Interviewer: The target is superoxide dismutase: MNEHYKFSNSPLPYAYDAMEPYIDEKTMWLHHDRHLQTYIDDLNDALAKYPQFQSWSLETLLGNIPRLPQDIQTDVKNNAGGVFNHRFYFENLLNPAPAQPTGQLKEAINKKYGNYQRFKEQFKEEASSVFGSGYAWLVVDDDGQLKIITTKNQDTPVPLEMCPVLNIDVWEHAYYLKHYNLRDDYIDDWFQVVNWDNANDNYEKCL

The starting design is a 79-residue minibinder: MLTEEEKRRVLQEVIGEAFRLMLENGVDIEDVDDFLFQAEEAYARGGDDLDAIFEAYARKYAPDLEEEIMRLLREAKRR

Predicted complex (target, then binder):
Amino acid sequence: MNEHYKFSNSPLPYAYDAMEPYIDEKTMWLHHDRHLQTYIDDLNDALAKYPQFQSWSLETLLGNIPRLPQDIQTDVKNNAGGVFNHRFYFENLLNPAPAQPTGQLKEAINKKYGNYQRFKEQFKEEASSVFGSGYAWLVVDDDGQLKIITTKNQDTPVPLEMCPVLNIDVWEHAYYLKHYNLRDDYIDDWFQVVNWDNANDNYEKCL
Amino acid sequence: MLTEEEKRRVLQEVIGEAFRLMLENGVDIEDVDDFLFQAEEAYARGGDDLDAIFEAYARKYAPDLEEEIMRLLREAKRR
Repeated sequence: MNEHYKFSNSPLPYAYDAMEPYIDEKTMWLHHDRHLQTYIDDLNDALAKYPQFQSWSLETLLGNIPRLPQDIQTDVKNNAGGVFNHRFYFENLLNPAPAQPTGQLKEAINKKYGNYQRFKEQFKEEASSVFGSGYAWLVVDDDGQLKIITTKNQDTPVPLEMCPVLNIDVWEHAYYLKHYNLRDDYIDDWFQVVNWDNANDNYEKCL
Repeated sequence: MLTEEEKRRVLQEVIGEAFRLMLENGVDIEDVDDFLFQAEEAYARGGDDLDAIFEAYARKYAPDLEEEIMRLLREAKRR
């Protein structure tokens, strides 16, 4: 996936039905092909008039919003956030997936939360508690500790200098076709398709 | 005047009710999904005029149902 303007929508590394029965095929193709694509197109439109910012990476854009021209700050914050968050979300899906955390991440989760089941309960509680649209995240903080955080809308951990390990998208478009208003059922199904090997790779990058 | 929490509840309720209504009336699933996404995005970007949001996107994606969707909005505001 490219890190600079002009951003493009790379194909998913799996079929649209790969997450069935946990995330339905129609949601996957709409979420990736329409919704992520919309964030990409709108980000490119925002940056089109400003060649001096077209060499900035997605993370550099997100970390430096106040340095952008005022007329694009909101659009870049929302749309670069949308691209970052959705790319991260799709990269952390796999089916069949490992049944639990792996590698060094497994040890860190056990140390911080006691065991995987307690981690799941706390993560689900945070994801369920998001008011309206947003994300729940597992991150590494500046002390090297795991932390569960939530973000509104398309806000990201990047300006918080927290290193992302895993996220769940809890915008209604992520689950409504299959689950309607039942976010908790979506979160339970999503746990079945977490790519814990990729999450461990993300964790090791945060070290 | 609705609080931010009440606006979020109303948004979610109307999206859910309109979703059901549009499916029952044979609106293509892609248009139903576009309605959902665009209404959520408009609200997230600071568009807190729920009447303007639902009027715009009901008209665009389900024009034959606009009046009923706006009725659903008025009812949700009263709850």

Where do they meet?

Designer: Binder helix 1 lies against the target's Phe131, Glu172, Tyr176 and Tyr180. Helix 2 runs from target Trp29, Leu30 and Arg34, past His35, Tyr39 and His173, to Trp171. All structures and outcomes here are computed predictions, plausible but untested.

Interviewer: What do R8N and D33K do?

Designer: The design is far inferior to the start by the score. Originally, binder Arg8 touches target Phe131, and binder Asp33 hydrogen-bonds to target His35. The variant cannot be placed reliably, so its contacts offer no explanation.

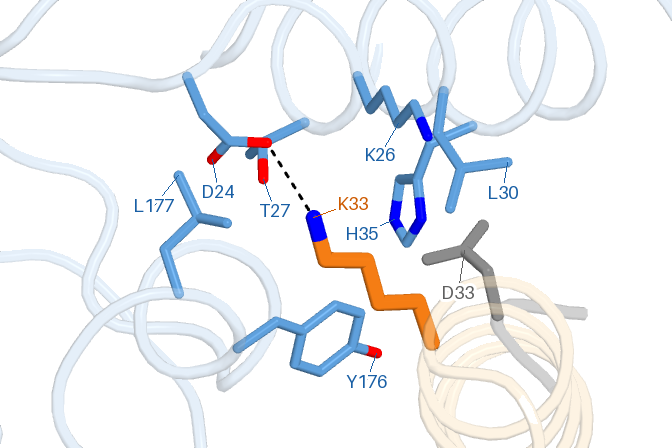
D33K near target Leu30 and His35, with the old side chain gray, the new one orange and target residues blue. Throughout, dashed lines are the polar contacts of just the one model drawn; only those that persist from model to model count as bonds in the text.

Interviewer: And Q12Y with F37W?

Designer: That pair is inferior by the score. Binder Tyr12 trades a hydrogen bond to target Glu172 for bonds to Ser133, and tryptophan keeps phenylalanine's neighbors. Binder Arg45 loses its bond to target Asn79. Either substitution could be responsible.

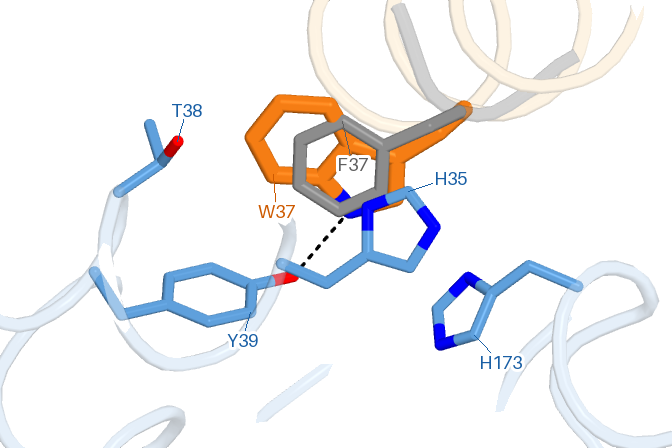
F37W among target His35, Thr38, Tyr39 and His173.

Interviewer: What about Q12H and E40K?

Designer: By the score, this is far inferior. Binder Glu40 hydrogen-bonds to target His173 and the Glu172 backbone. Lysine instead forms a salt bridge with Glu172, binder His12 touches target Phe131, and the binder sits differently. Pairing opposite charges apparently cannot replace the original bonds.

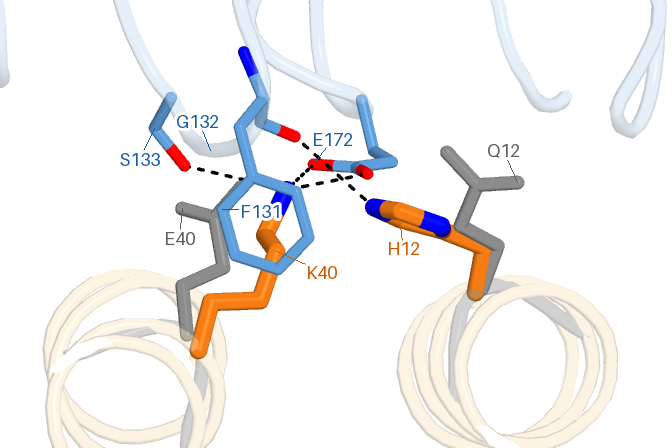
E40K and Q12H near target Phe131 and Glu172, with the old binder laid onto the new pose.

Interviewer: How do E30V and D33Q fare?

Designer: They are superior by the score, giving the best design so far. Binder Val30 gives up a salt bridge to target Arg34 but rests against Trp29, Leu30 and Arg34, whose hydrocarbon portions suit valine. The longer Gln33 hydrogen-bonds to the target's His173 backbone instead of His35. Their contributions cannot be separated, and both carry forward.

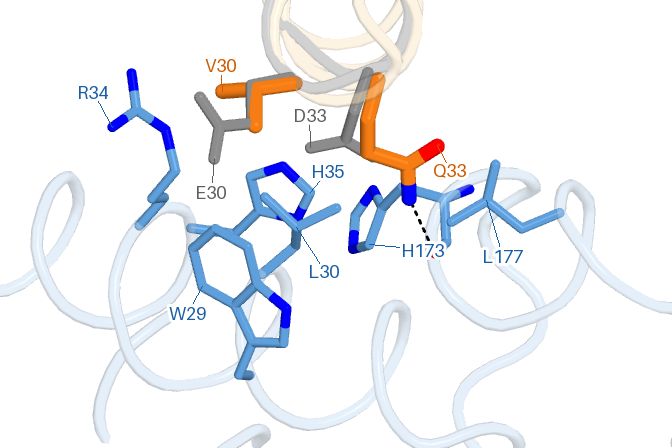
E30V and D33Q beside target Trp29, Leu30, Arg34 and His173.

Interviewer: Suppose R20M and Q33L are added.

Designer: The result is far inferior by the score. Binder position 20 still touches target Tyr180, but leucine's side chain cannot hydrogen-bond to the target's His173 backbone. That loss is a plausible cause.

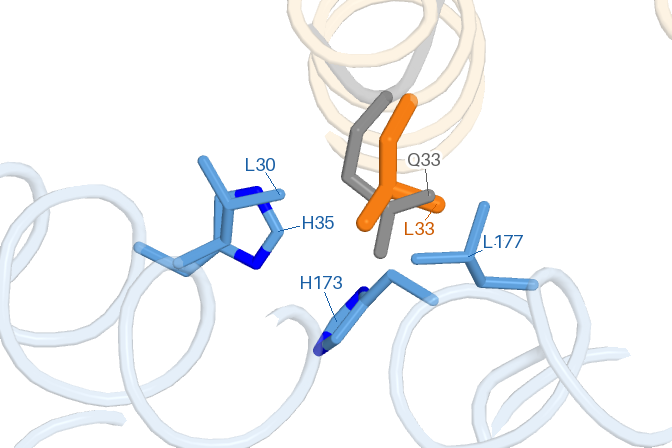
Q33L near target Leu30, His35 and His173.

Interviewer: And Q33H with A44F?

Designer: This design is also far inferior by the score. Binder His33 keeps the backbone bond but leans on target Leu177 instead of His35. Binder Phe44 meets target Asn153 and Trp171, as alanine does. Its bulk might fit poorly, though the contacts do not settle this.

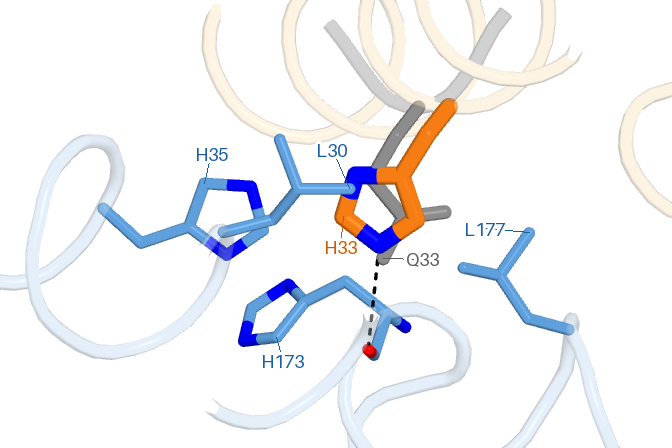
Q33H near target Leu30, His173 and Leu177.

Interviewer: What does G16L do alone?

Designer: It is superior by the score and joins the best design so far. Glycine on helix 1 only grazes target Tyr176, whereas leucine reaches Tyr176, Tyr180 and Asn181. Binder Ile15 now meets that Tyr176 too. Leucine probably helps by covering aromatic surface, and may also steady the helix.

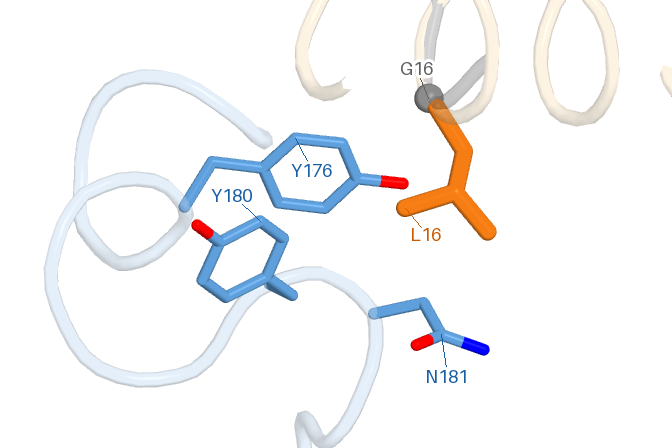
G16L beside target Tyr176, Tyr180 and Asn181.

Interviewer: How about D34L?

Designer: By the score, it is inferior. Leucine still touches target Arg34 but cannot form aspartate's salt bridge, so the charge seems useful. Binder Val30 also loses contact with target Arg34, and binder Gln33 with target His35.

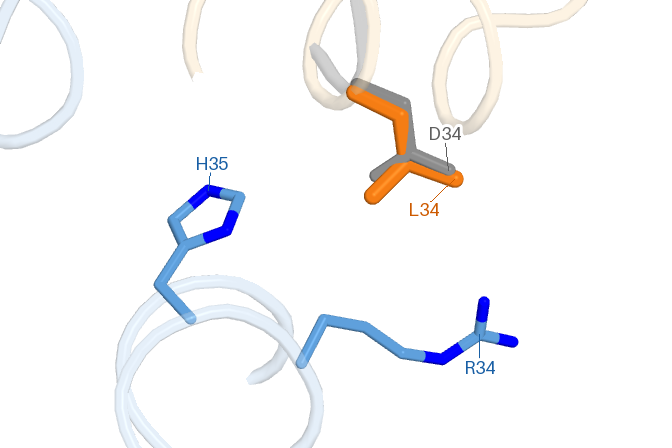
D34L beside target Arg34 and His35.

Interviewer: What happens with R8L and F37L?

Designer: They are far inferior by the score. Binder Phe37 nestles among target His35, Thr38, Tyr39 and His173, while the smaller leucine reaches only His35. Binder position 8 also loses a hydrogen bond to the target's Phe131 backbone, so both substitutions may contribute.

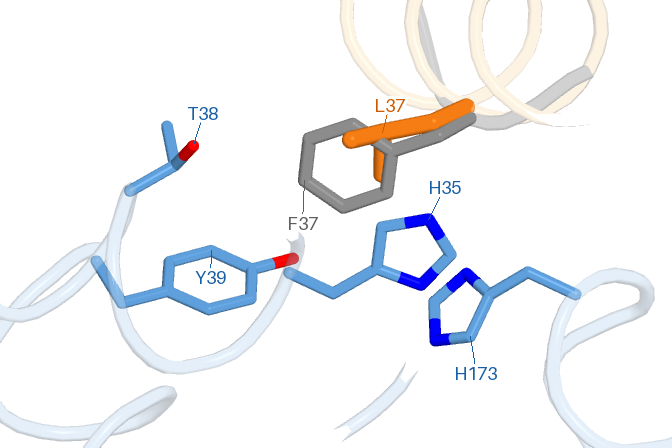
F37L among target His35, Thr38, Tyr39 and His173.

Interviewer: And Q12L together with D34L?

Designer: The combination is inferior by the score, as D34L is alone. Binder Leu12 touches target Glu172 without glutamine's hydrogen bond, and the salt bridge to target Arg34 is again missing. This says little about Q12L itself.

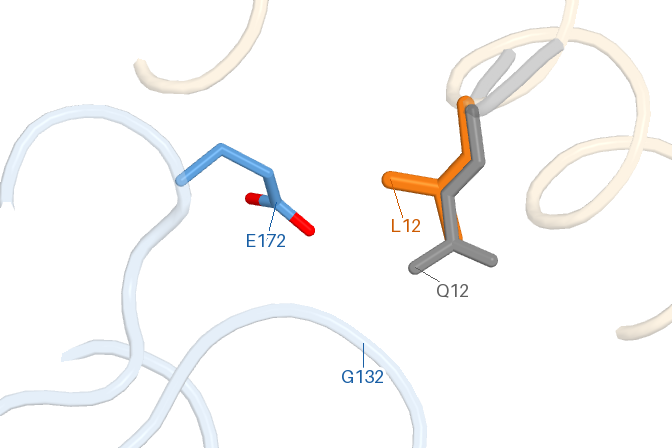
Q12L near target Gly132 and Glu172.

Interviewer: Where does L16M stand?

Designer: It is far inferior by the score. Methionine keeps target Tyr176 and Asn181 but loses Tyr180. Both side chains are hydrophobic, which suggests that leucine's branched shape matters here.

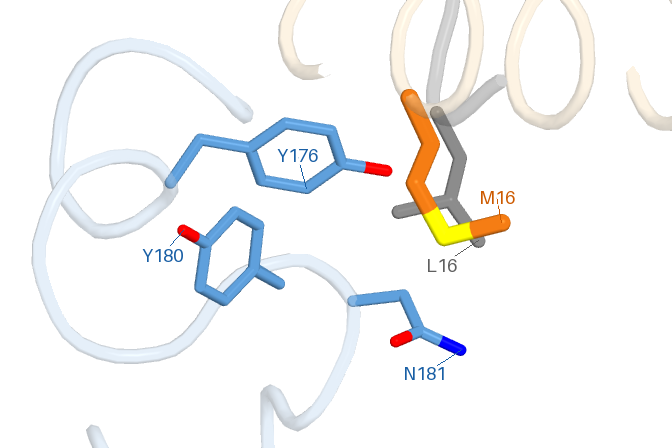
L16M beside target Tyr176, Tyr180 and Asn181.

Interviewer: And L23Y?

Designer: That substitution is far inferior by the score. Leucine rests on target Tyr180, while tyrosine finds no lasting partner. Binder Leu16 also loses target Tyr180 and Asn181, so the larger ring may disturb how helix 1 sits.

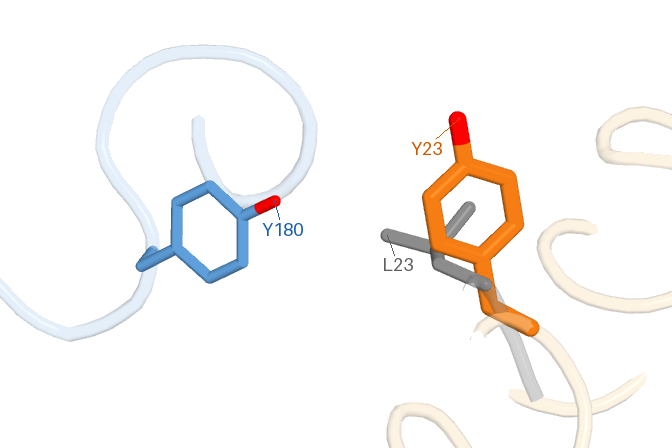
L23Y near target Tyr180.

Interviewer: What comes of V30W and R45N?

Designer: By the score, the design is far inferior. Binder Trp30 has the same partners as valine despite its size, and position 45 hydrogen-bonds to target Asn78 instead of Asn79. These contacts do not explain so large a drop.

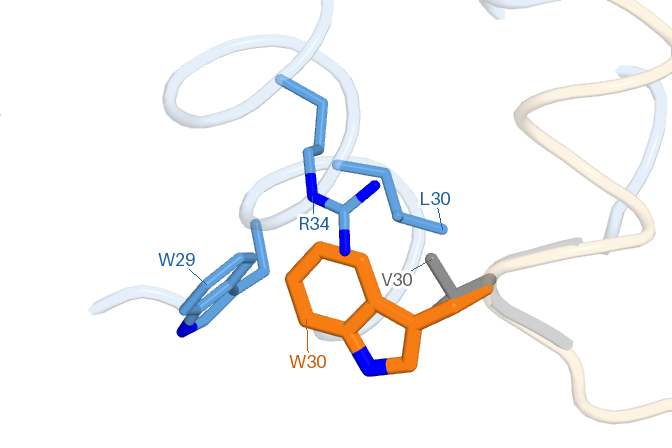
V30W beside target Trp29, Leu30 and Arg34.

Interviewer: How about E5Y with F19G?

Designer: This pair is far inferior by the score, and its position on the target is uncertain. Beforehand, binder Glu5 touches target Phe131, and binder Phe19 spans target Tyr176, Leu177 and Tyr180. Glycine removes that ring and may loosen the helix, although E5Y could also matter.

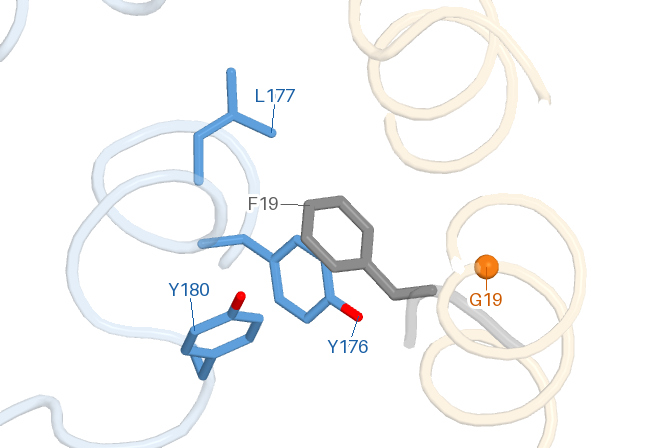
F19G near target Tyr176, Leu177 and Tyr180.

Interviewer: What does F37Q do?

Designer: Alone, it makes the design far inferior by the score. No dependable arrangement emerges. A flexible, polar amide probably cannot replace the phenyl ring among the target's His35, Tyr39 and His173 rings.

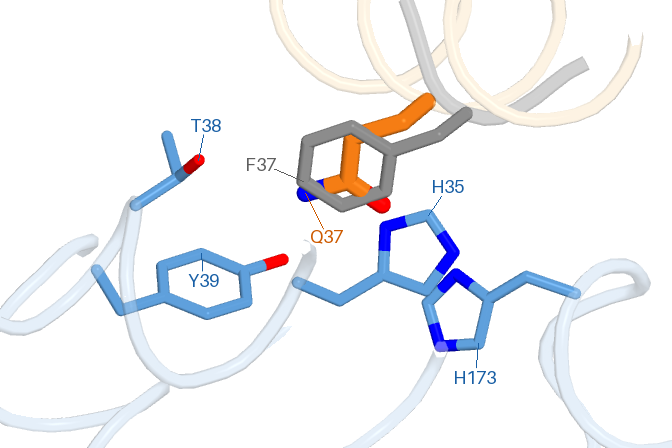
F37Q among target His35, Thr38, Tyr39 and His173.

Interviewer: And Q12L with R20E?

Designer: Together they are superior by the score, and both enter the best design so far. Binder Leu12 exchanges the hydrogen bond to target Glu172 for packing against Phe131, Gly132 and Glu172, broader contact than it makes alongside D34L. Binder Glu20 touches target Tyr180, as arginine does. The added nonpolar contact may help, but neither substitution is tested alone.

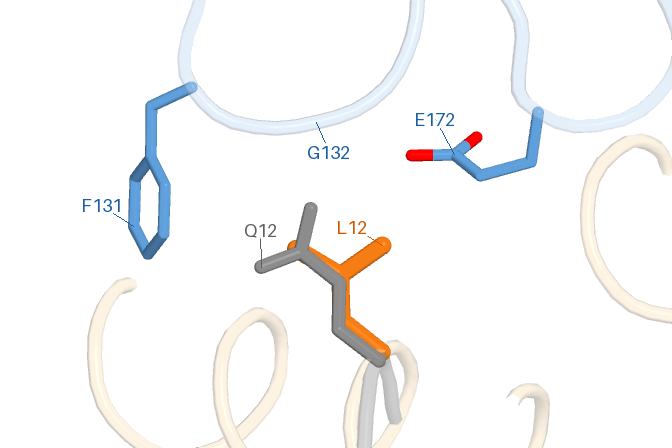
Q12L beside target Phe131, Gly132 and Glu172.

Interviewer: What about L16H and E40R?

Designer: They are far inferior by the score, leaving no trustworthy placement. Histidine replaces the leucine covering target Tyr176 and Tyr180. Arginine puts a long, positive side chain where glutamate hydrogen-bonds to target Glu172 and His173. Either could be damaging.

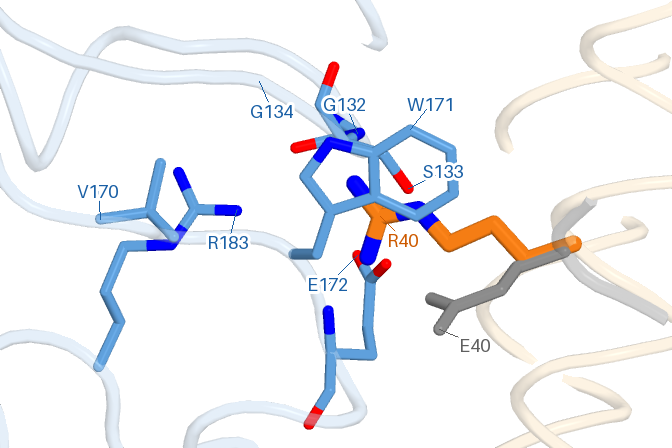
E40R near target Trp171, Glu172 and Arg183, with the variant laid onto the earlier design's pose.

Interviewer: And D34L with L36N?

Designer: By the score, that is far inferior, and the complex cannot be modelled with confidence. Binder Leu36 ordinarily lies against target Glu172, His173 and Tyr176. Since D34L alone costs less, polar asparagine probably adds to the harm of losing the salt bridge.

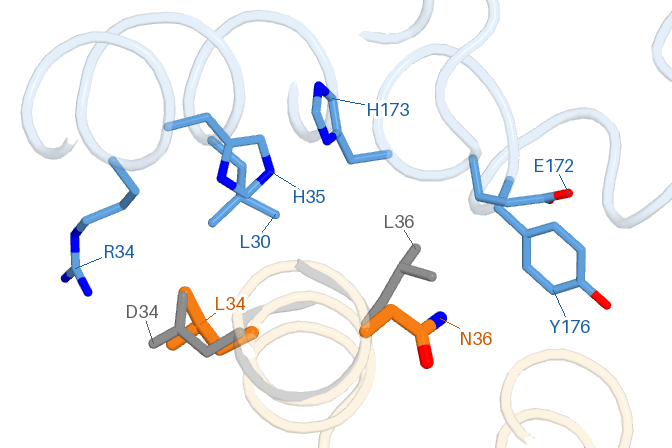
L36N and D34L near target Arg34, Glu172, His173 and Tyr176.

Interviewer: Which design is best overall?

Designer: The one carrying Q12L, G16L, R20E, E30V and D33Q. It is far superior to the start by the score, with a confidently predicted interface. Its sequence is: MLTEEEKRRVLLEVILEAFELMLENGVDIVDVQDFLFQAEEAYARGGDDLDAIFEAYARKYAPDLEEEIMRLLREAKRR

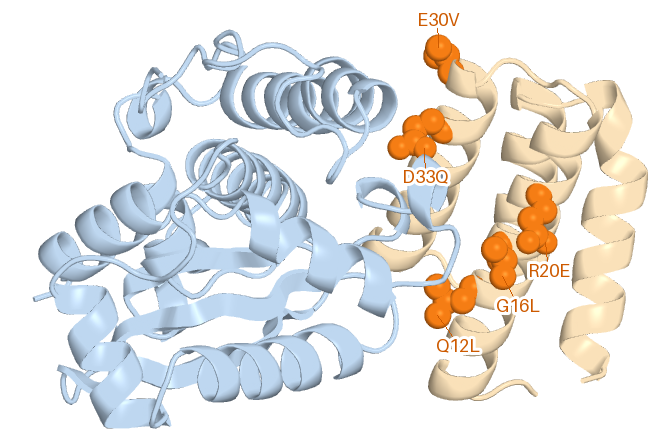
The whole final complex, with the target pale blue, the binder pale orange and side chains that differ from the start as orange spheres.

Interviewer: So what does this target want from a binder?

Designer: On helix 1, the predictions favor hydrophobic cover for target Tyr176 and Tyr180, supplied by binder Leu16, Phe19 and Leu23. Leu16 has the clearest support, while Leu12 near target Phe131 and Glu20 are favored only as a pair.

On helix 2, they favor Phe37 among the target's rings, with nonpolar Leu36 beside it and compact Val30 paired with Gln33. Polar side chains suit places with specific partners: binder Gln33 with the target's His173 backbone, binder Asp34 with target Arg34, and binder Glu40 with target His173 and the neighboring backbone.

The predictions argue against leucine or glutamine at binder position 37, methionine at 16, tyrosine at 23 and loss of the acid at 34. Paired substitutions also caution against polarity at 36, extra bulk at 30 or 44, and positive charge at 40, even beside the target's acidic Glu172.